Biochemist: The target is imidazole glycerol phosphate synthase from Candidatus Nasuia deltocephalinicola, and the binder is a nanobody.

Target sequence: MINVGIVDFGFGNLKSIIQILKKIKIDLNIYLINENFKNFKKIDKLIIPGQGFNYKWIFNFFKNNFHKFINLIINKTILGICVGKQVFFNKSEEFDSESLFLFKGNIKKFINNYFKNKIPNIGWKKVFFINNHFLLNNLNNSNNFYFSHSYYLIPFENNYTFGLTKNRICFSSIYIKNNIFLLQFHPEKSFKQGFLIFNNFFNWKI

Starting nanobody: QVQLQESGGGLVQAGGSLRLSCAASGSLSSDTAMGWYRQAPGKQREFVAISVEDVLQYAGSVKGRFTISRDNAKNTVYLQMNSLEPEDTAVYYCNVRNNGVNYWGQGTQVTVSA

Predicted structure:
């Protein structure tokens, strides 16, 4: 029995995540976690979802609730999806402050031919797996996943990049450090290979 | 089973250049990642460069000085190291990730004198 928390921002793709979790053969108790949630000790694994269009709002929400979530982040197995990945990185690199910005790296915005017009990276893009982790079990050397984001990660420490994706520039699409697994794509929208990611996440033990 | 044969290490003065090569045996797919890591004495092995299909990535400390390339017909990856500095001194390891398995070479020593 695994108690899984899903951070509920009041929007996002929670229904799709919940539907995939119901297909996992492991017995799961699903908790929706907002700023009023009290039983953090119960939670074994945490999912931080996100939508690319609300980056600033999600970033500020998580930052404003830092003290409530810090013990979950430090002590639990974490899956950050899209913007839920990006809130772990600080452009000011205040990594040692008691904030969600635990990792050093640059979150940058895509720039297209239209210098003032920003076009999100939307659609199916290949992820090349460049390192091994249990999270990637039963996946080939590369797989296509669904992306929908305006910002991308260039990490300071490339040792923790496990997947690379190219959309005019090459960026970290999978970042794994210790107990924290961060995906730029949406596994909940990525069919079989997305399901395998979730299944591996719930079978992984520290 | 993939076997890796590294070559091209050695001693060089600061500002100099070296070219490492690593030939892989066996059947590799086009989406096989091939790259280089290094380990200085008393430190953890660190990422240097990776090549997979048309995707290249470098550690920040070597970007602009090192160039990774590969010859898929020979299953060989190369690391051209220019403007070498003493902090580049390390054992350099070839890495190939194929079908979920990491293969490592035995390492080649690169020593950069002041």
């Amino acid at each position: 029995m695994i108690n899984v928390g899903i951070v509920d921002f009041g929007f996002g793709n929670l229904k799709s995540i919940i539907q995939i979790l119901k297909k996992i053969k492991i017995d799961l108790n699903i908790y929706l976690i907002n700023e009023n949630f009290k039983n953090f000790k119960k939670i074994d694994k945490l999912i931080i979802p996100g939508q690319g269009f609300n980056y600033k709002w999600i970033f500020n929400f998580f930052k404003n609730n830092f003290h409530k979530f810090i013990n979950l982040i430090i002590n639990k197995t974490i899956l950050g999806i899209c913007v839920g990945k990006q809130v772990f990185f600080n452009k000011s690199e205040e990594f040692d402050s008691e904030s969600l910005f635990l990792f050093k790296g640059n979150i940058k915005k895509f720039i297209n031919n239209y210098f003032k017009n920003k076009i999100p990276n939307i659609g199916w893009k290949k992820v090349f797996f460049i390192n091994n982790h249990f999270l990637l079990n039963n996946l080939n050397n590369s797989n296509n996943f669904y992306f929908s984001h305006s910002y991308y990660l260039i990490p300071f420490e490339n040792n923790y990049t496990f997947g690379l994706t190219k959309n005019r520039i090459c960026f970290s699409s999978i970042y794994i450090k210790n107990n924290i697994f961060l995906l730029q794509f949406h596994p909940e929208k990525s069919f079989k290979q997305g399901f395998l990611i979730f299944n591996n996440f719930f079978n992984w033990k520290i | 089973q993939v076997q890796l044969q590294e070559s091209g290490g050695g001693l060089v003065q600061a500002g100099g250049s070296l070219r490492l090569s690593c030939a892989a045996s066996g059947s590799l797919s086009s989406d096989t990642a091939m790259g280089w890591y290094r380990q200085a004495p008393g430190k953890q092995r660190e990422f240097v460069a990776i090549s997979v299909e048309d995707v290249l990535q470098y550690a920040g400390s070597v970007k602009g000085r090192f160039t990774i390339s590969r010859d898929n017909a020979k299953n060989t990856v190369y690391l051209q190291m220019n403007s070498l500095e003493p902090e580049d001194t390390a054992v350099y390891y070839c890495n190939v990730r194929n079908n979920g398995v990491n293969y490592w070479g035995q390492g080649t020593q690169v020593t950069v004198s002041a």

Where is the site?

Structural biologist: It spans target strands bearing Phe128, Leu164, Lys166 and Cys170, loops bearing Ile130, Asn131, Asn132 and Asn141, and a helical stretch around Asn158. Numbering is sequential along each chain. The structures and binding effects are computed estimates, untested by experiment.

Biochemist: What does Asp54→Gly do in the nanobody's CDR2?

Structural biologist: It comes out far behind the start in the prediction. Asp54 makes a salt bridge and a backbone hydrogen bond with target Lys166. Glycine removes the charge and loosens the loop, which may explain why no reliable pose emerges.

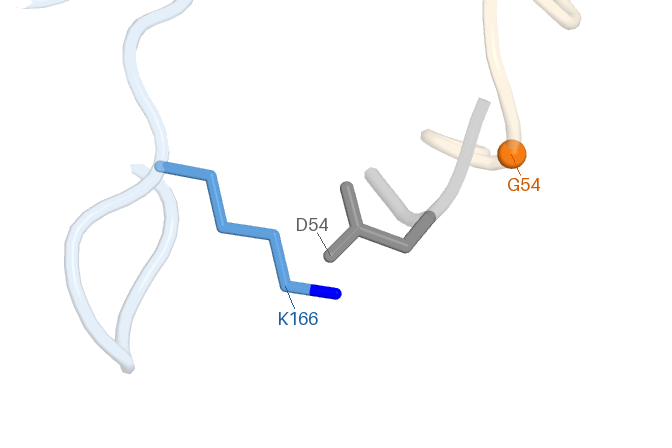
Asp54→Gly beside target Lys166, with the old side chain gray, the new one orange and target residues blue. Dashes in these pictures mark polar contacts in a single prediction; the text follows the consensus of the predictions, so the two can differ.

Biochemist: And Ser29→Val/Glu53→Leu?

Structural biologist: This mutant is predicted to bind far worse. Ser29 in CDR1 hydrogen-bonds to target Asn141, while Glu53 in CDR2 pairs with target Lys126 and rests against Phe128. Hydrocarbon side chains cannot supply those polar bonds, but the pose is uncertain and neither replacement can be singled out.

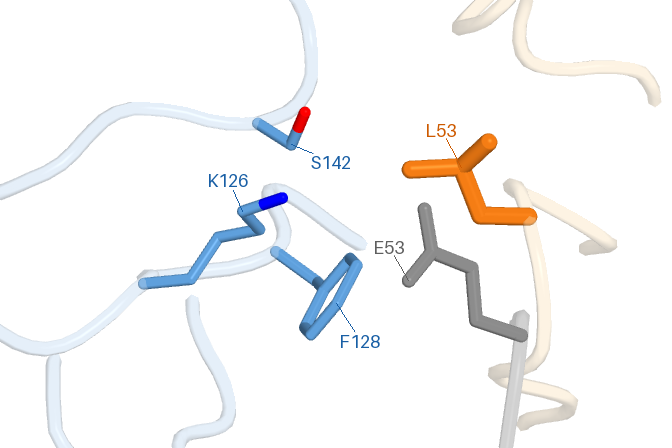
Glu53→Leu with target Lys126, Phe128 and Ser142.

Biochemist: How about Asp31→Ser/Tyr58→His?

Structural biologist: The predicted effect is strongly negative, with no convincing placement. Asp31 in CDR1 lies against target Phe128 and hydrogen-bonds to Asn141 and Ser142; Tyr58 in CDR2 only grazes target Asn158. Serine may be too short for that network, although histidine could also contribute.

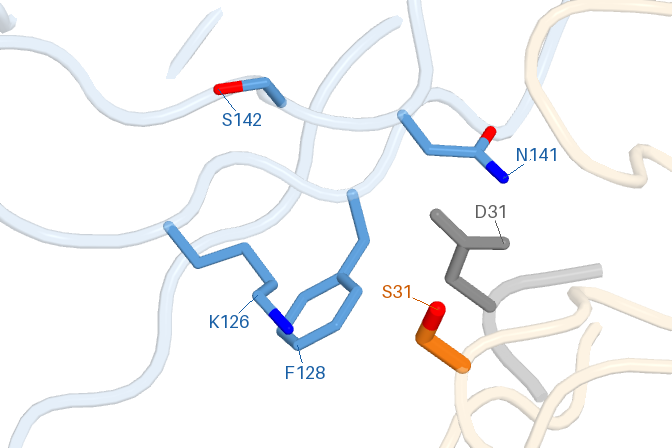
Asp31→Ser with target Phe128, Asn141 and Ser142.

Biochemist: What about Thr32→Asn in CDR1?

Structural biologist: It is far inferior by the score and has no dependable pose. Thr32 merely brushes target Asn141, so the contacts do not explain the loss.

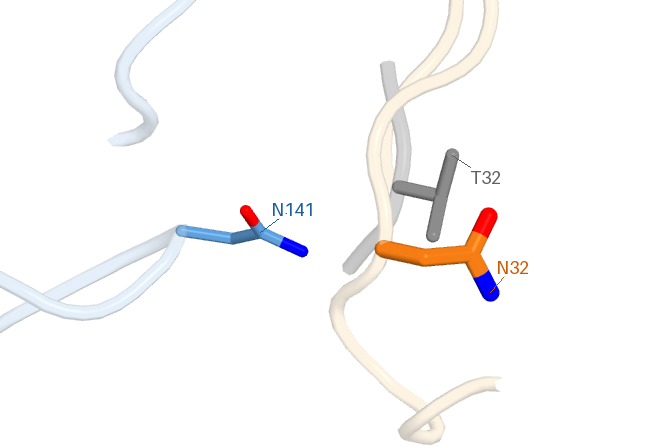
Thr32→Asn beside target Asn141.

Biochemist: In CDR3, what does Asn98→Leu/Gly100→Asp do?

Structural biologist: The prediction puts it far behind. Asn98 hydrogen-bonds to target Asn141, and the Gly100 backbone to target Asn132. Losing an amide or adding a charge might disturb this polar patch, but the mutant cannot be placed reliably.

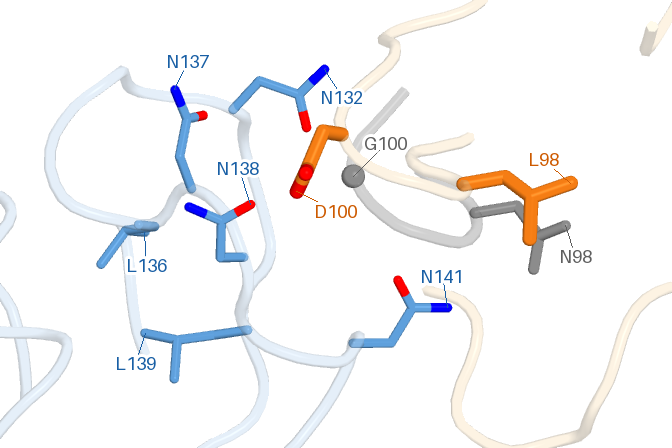
Asn98→Leu/Gly100→Asp with target Asn132, Asn138 and Asn141.

Biochemist: And Val55→Phe/Asn99→Arg?

Structural biologist: It is predicted to bind worse, with an uncertain pose. Val55 in CDR2 nestles among target Phe128, Leu164, Lys166 and Cys170, while the Asn99 backbone in CDR3 bonds to target Asn141. A phenyl ring may crowd that pocket, though arginine could share the blame.

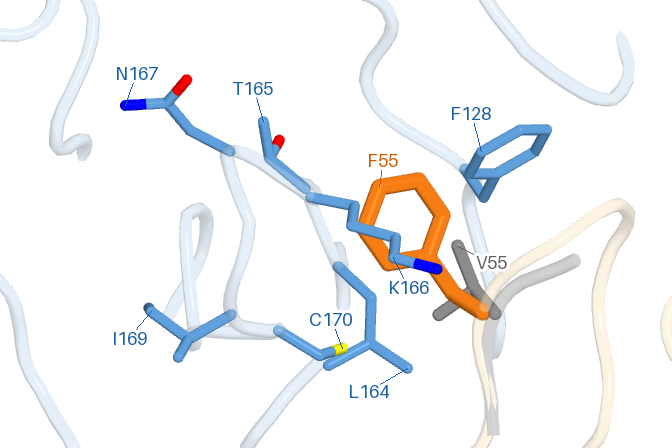
Val55→Phe laid onto the earlier pose, among target Phe128, Leu164, Lys166 and Cys170.

Biochemist: What happens with Val52→Arg?

Structural biologist: The predicted effect is strongly negative. Val52 in CDR2 sits against target Phe128, and the mutant finds no reliable pose. A long, charged side chain probably fits this compact hydrophobic contact poorly.

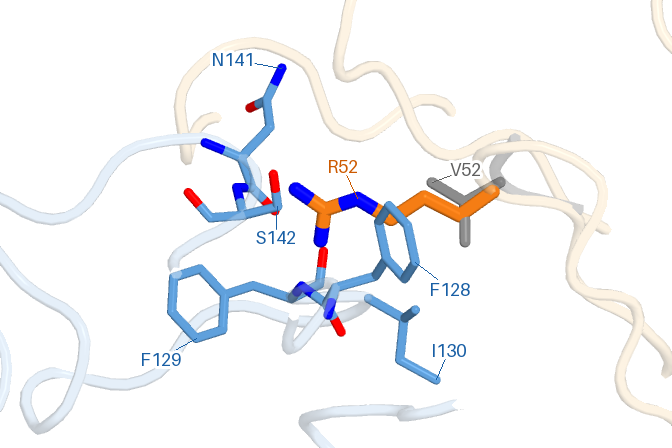
Val52→Arg laid onto the earlier pose, near target Phe128 and Ile130.

Biochemist: And Asp31→Tyr/Asn95→Met?

Structural biologist: This pair is far inferior by the score and lacks a trustworthy pose. A bulky ring replaces the carboxylate that bonds to target Asn141 and Ser142, whereas Asn95 in CDR3 hardly reaches target Ile130. Both mutants lacking Asp31 suggest it matters, but neither isolates it.

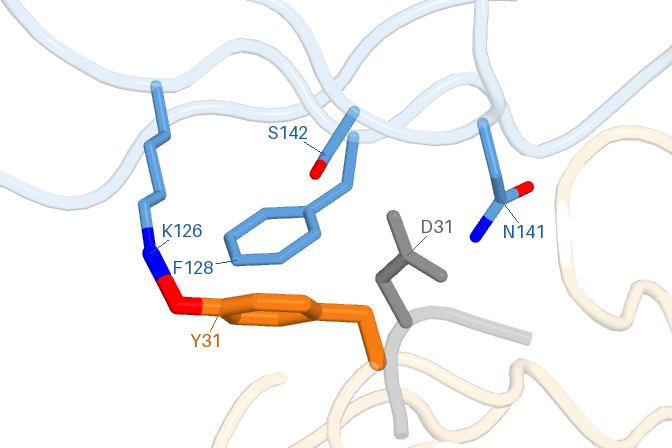
Asp31→Tyr with target Phe128, Asn141 and Ser142.

Biochemist: What does Val55→Ile do?

Structural biologist: It comes out ahead in the prediction and replaces the start as the incumbent. Isoleucine keeps valine's target neighbors, and its extra carbon plausibly fills the pocket better without phenylalanine's bulk. Binder Gln57 gains contact with target Cys170, although Glu53 loses its salt bridge to target Lys126 and Asp54 its backbone bond to target Lys166.

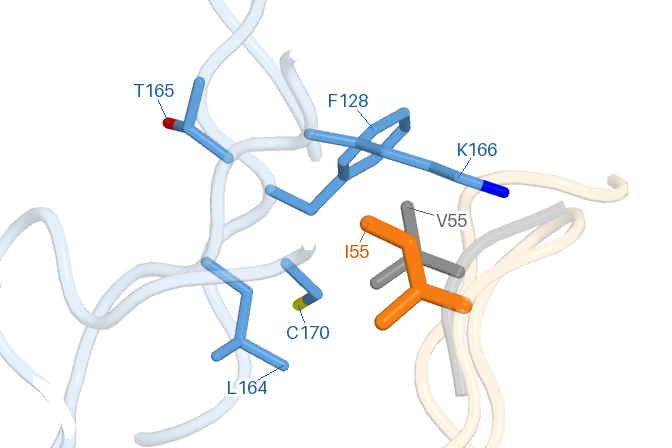
Val55→Ile among target Phe128, Leu164, Lys166 and Cys170.

Biochemist: On that background, how does Ile55→Thr/Arg97→Gln fare?

Structural biologist: It is predicted to bind worse, and the pose changes. Smaller, polar threonine retains only target Cys170. Arg97 in CDR3 lies along target Phe129 through Asn132, hydrogen-bonding there; glutamine keeps the bond to the Phe129 backbone and touches target Phe128. Reduced packing at either position could be responsible.

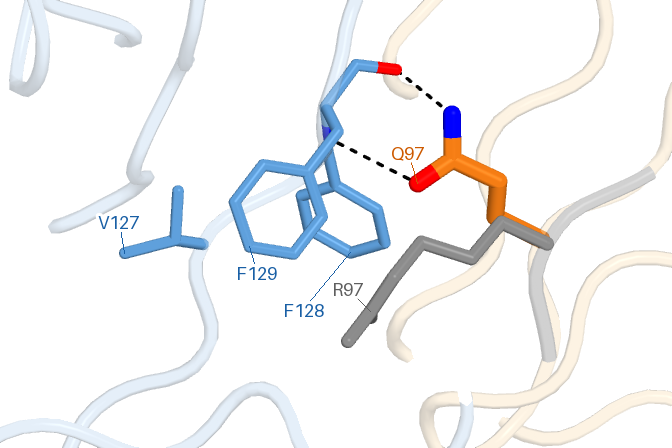
Arg97→Gln with the old binder laid onto the new pose, near target Phe128 and Phe129.

Biochemist: And Arg97→Lys alone?

Structural biologist: It falls far behind in the prediction, with no secure placement. Positive charge alone appears insufficient: lysine lacks the broad, flat group that arginine offers the target loop.

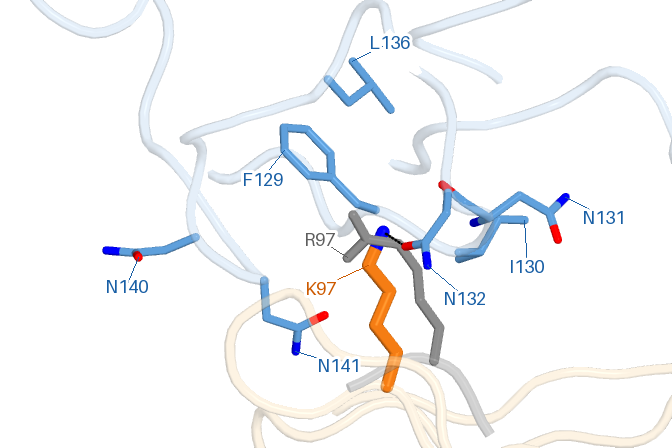
Arg97→Lys with target Phe129, Ile130, Asn131 and Asn132.

Biochemist: What about Gly100→Asp alone?

Structural biologist: It is about level by the score, so the incumbent stays. Aspartate keeps the backbone bond to target Asn132 and adds one to the backbone of target Asn138, perhaps offset by the cost of shedding water. This points toward Asn98→Leu as the trouble in the earlier pair, though the backgrounds differ.

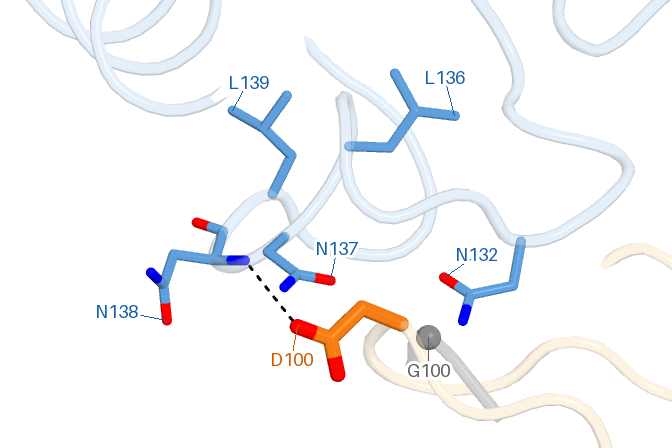
Gly100→Asp with target Asn132 and Asn138.

Biochemist: And Gln57→Asp/Gly100→Asn?

Structural biologist: The predicted effect is positive, and both join Ile55 in the incumbent. Position 57 in CDR2 trades packing against target Leu164 and Cys170 for glancing contact with Asn158 and Leu164. Asn100 keeps the backbone bond to target Asn132, while binder Tyr58 loses one to target Asn158. These contacts leave the gain unexplained.

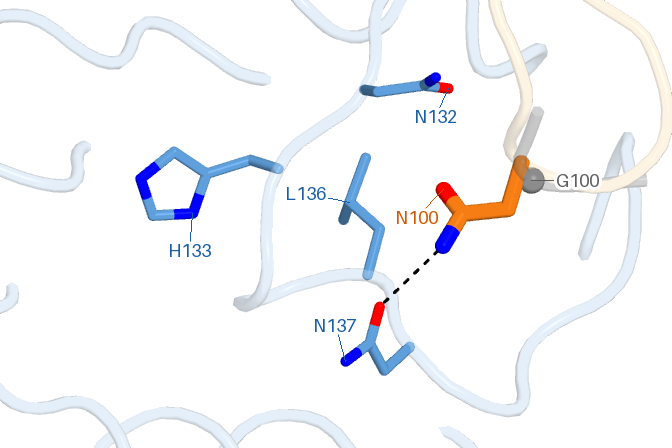
Gly100→Asn with target Asn132, His133, Leu136 and Asn137.

Biochemist: What does Arg97→Tyr/Asn102→Lys do?

Structural biologist: This mutant is predicted to bind better and becomes the incumbent. Tyrosine gives up arginine's hydrogen bonds but covers target Phe129 through Asn132 and reaches Asn141, suggesting that a broad, flat surface suits this spot. Asn102 only skims target Asn132, whereas lysine lies against Asn131 and Asn132 and hydrogen-bonds to Asn131. Binder Asn100 also exchanges its backbone bond to target Asn132 for packing against Asn132 and Leu136 and a bond to the His133 backbone. Neither replacement can take sole credit.

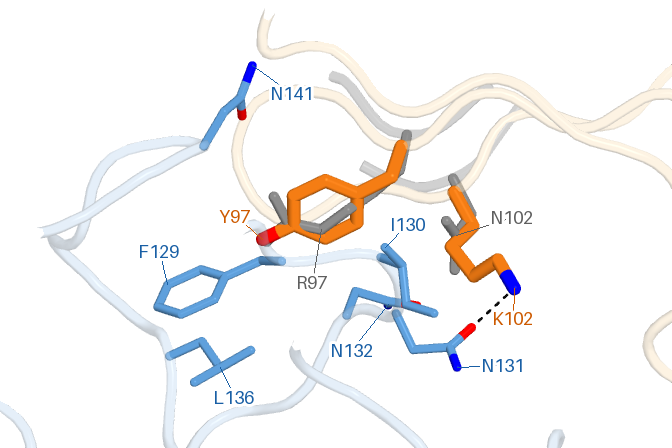
Arg97→Tyr/Asn102→Lys with target Phe129, Ile130, Asn131, Asn132 and Asn141.

Biochemist: How about Ala59→Thr/Asn100→Tyr?

Structural biologist: It is far inferior by the score. Position 59 in CDR2 grazes target Asn158 either way. Asn100 fits against target Asn132 and Leu136 and hydrogen-bonds to His133 and Asn137, while tyrosine contacts only Leu139. Losing that network is the likelier cause, though it is not isolated.

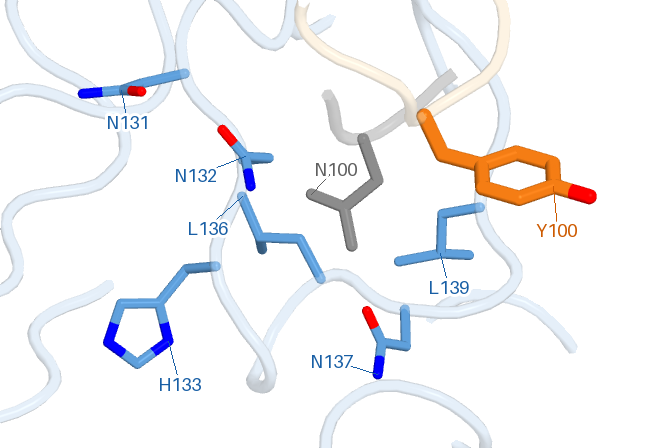
Asn100→Tyr with target Asn132, His133, Leu136, Asn137 and Leu139.

Biochemist: And Lys102→Gly?

Structural biologist: The predicted effect is negative. Glycine loses the bond to target Asn131 and scarcely meets Asn132. Binder Tyr97 also loses target Asn141, and Asn100 loses target Asn132 and His133, so lysine may help seat the surrounding CDR3.

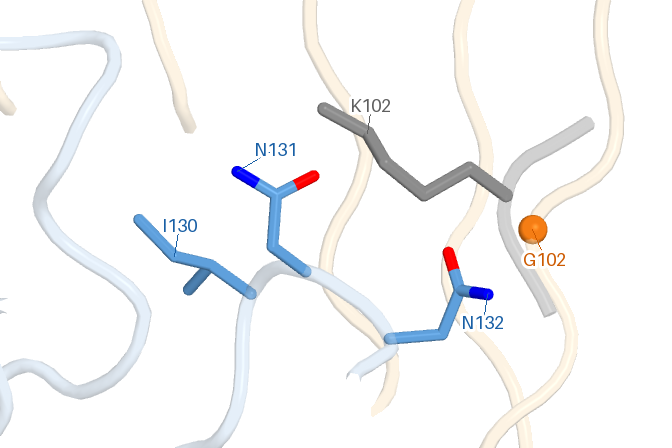
Lys102→Gly with target Ile130, Asn131 and Asn132.

Biochemist: What about Asp57→Met?

Structural biologist: The prediction is essentially unchanged, and Asp57 stays. In the incumbent, aspartate touches target Cys170; methionine touches Leu164 instead. This position seems to tolerate quite different chemistry.

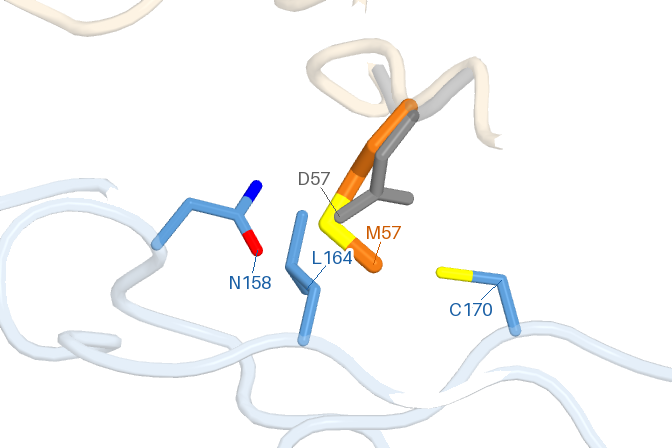
Asp57→Met with target Asn158, Leu164 and Cys170.

Biochemist: Which design is best overall?

Structural biologist: Val55→Ile/Gln57→Asp/Arg97→Tyr/Gly100→Asn/Asn102→Lys comes out far ahead of the start in the prediction, with a confidently modeled interface.

Its sequence: QVQLQESGGGLVQAGGSLRLSCAASGSLSSDTAMGWYRQAPGKQREFVAISVEDILDYAGSVKGRFTISRDNAKNTVYLQMNSLEPEDTAVYYCNVYNNNVKYWGQGTQVTVSA

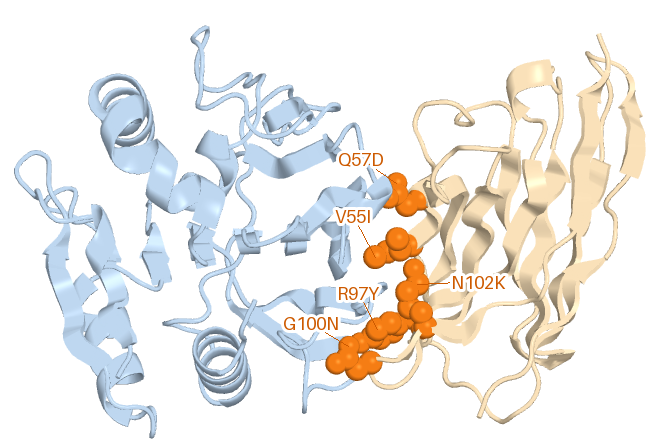
The final complex, with the target pale blue, the binder pale orange and side chains that differ from the start as orange spheres.

Biochemist: What does this target want from a binder?

Structural biologist: The predictions favor compact hydrophobic side chains around target Phe128: valine at binder position 52 and isoleucine at 55. Beside them, they favor Asp54 paired with target Lys166, and probably Asp31 bonded to target Ser142. Along the target's asparagine-rich loops, the preferred CDR3 combines a broad, flat Tyr97, small polar Asn98 and Asn100, and a long Lys102 reaching target Asn131. Binder position 57 looks permissive.

The predictions argue against glycine at binder positions 54 or 102, arginine at 52, lysine at 97 and asparagine at 32. Less certainly, since the evidence comes from paired replacements, they also disfavor aromatic bulk at 31, 55 or 100, threonine at 55 and leucine at 98.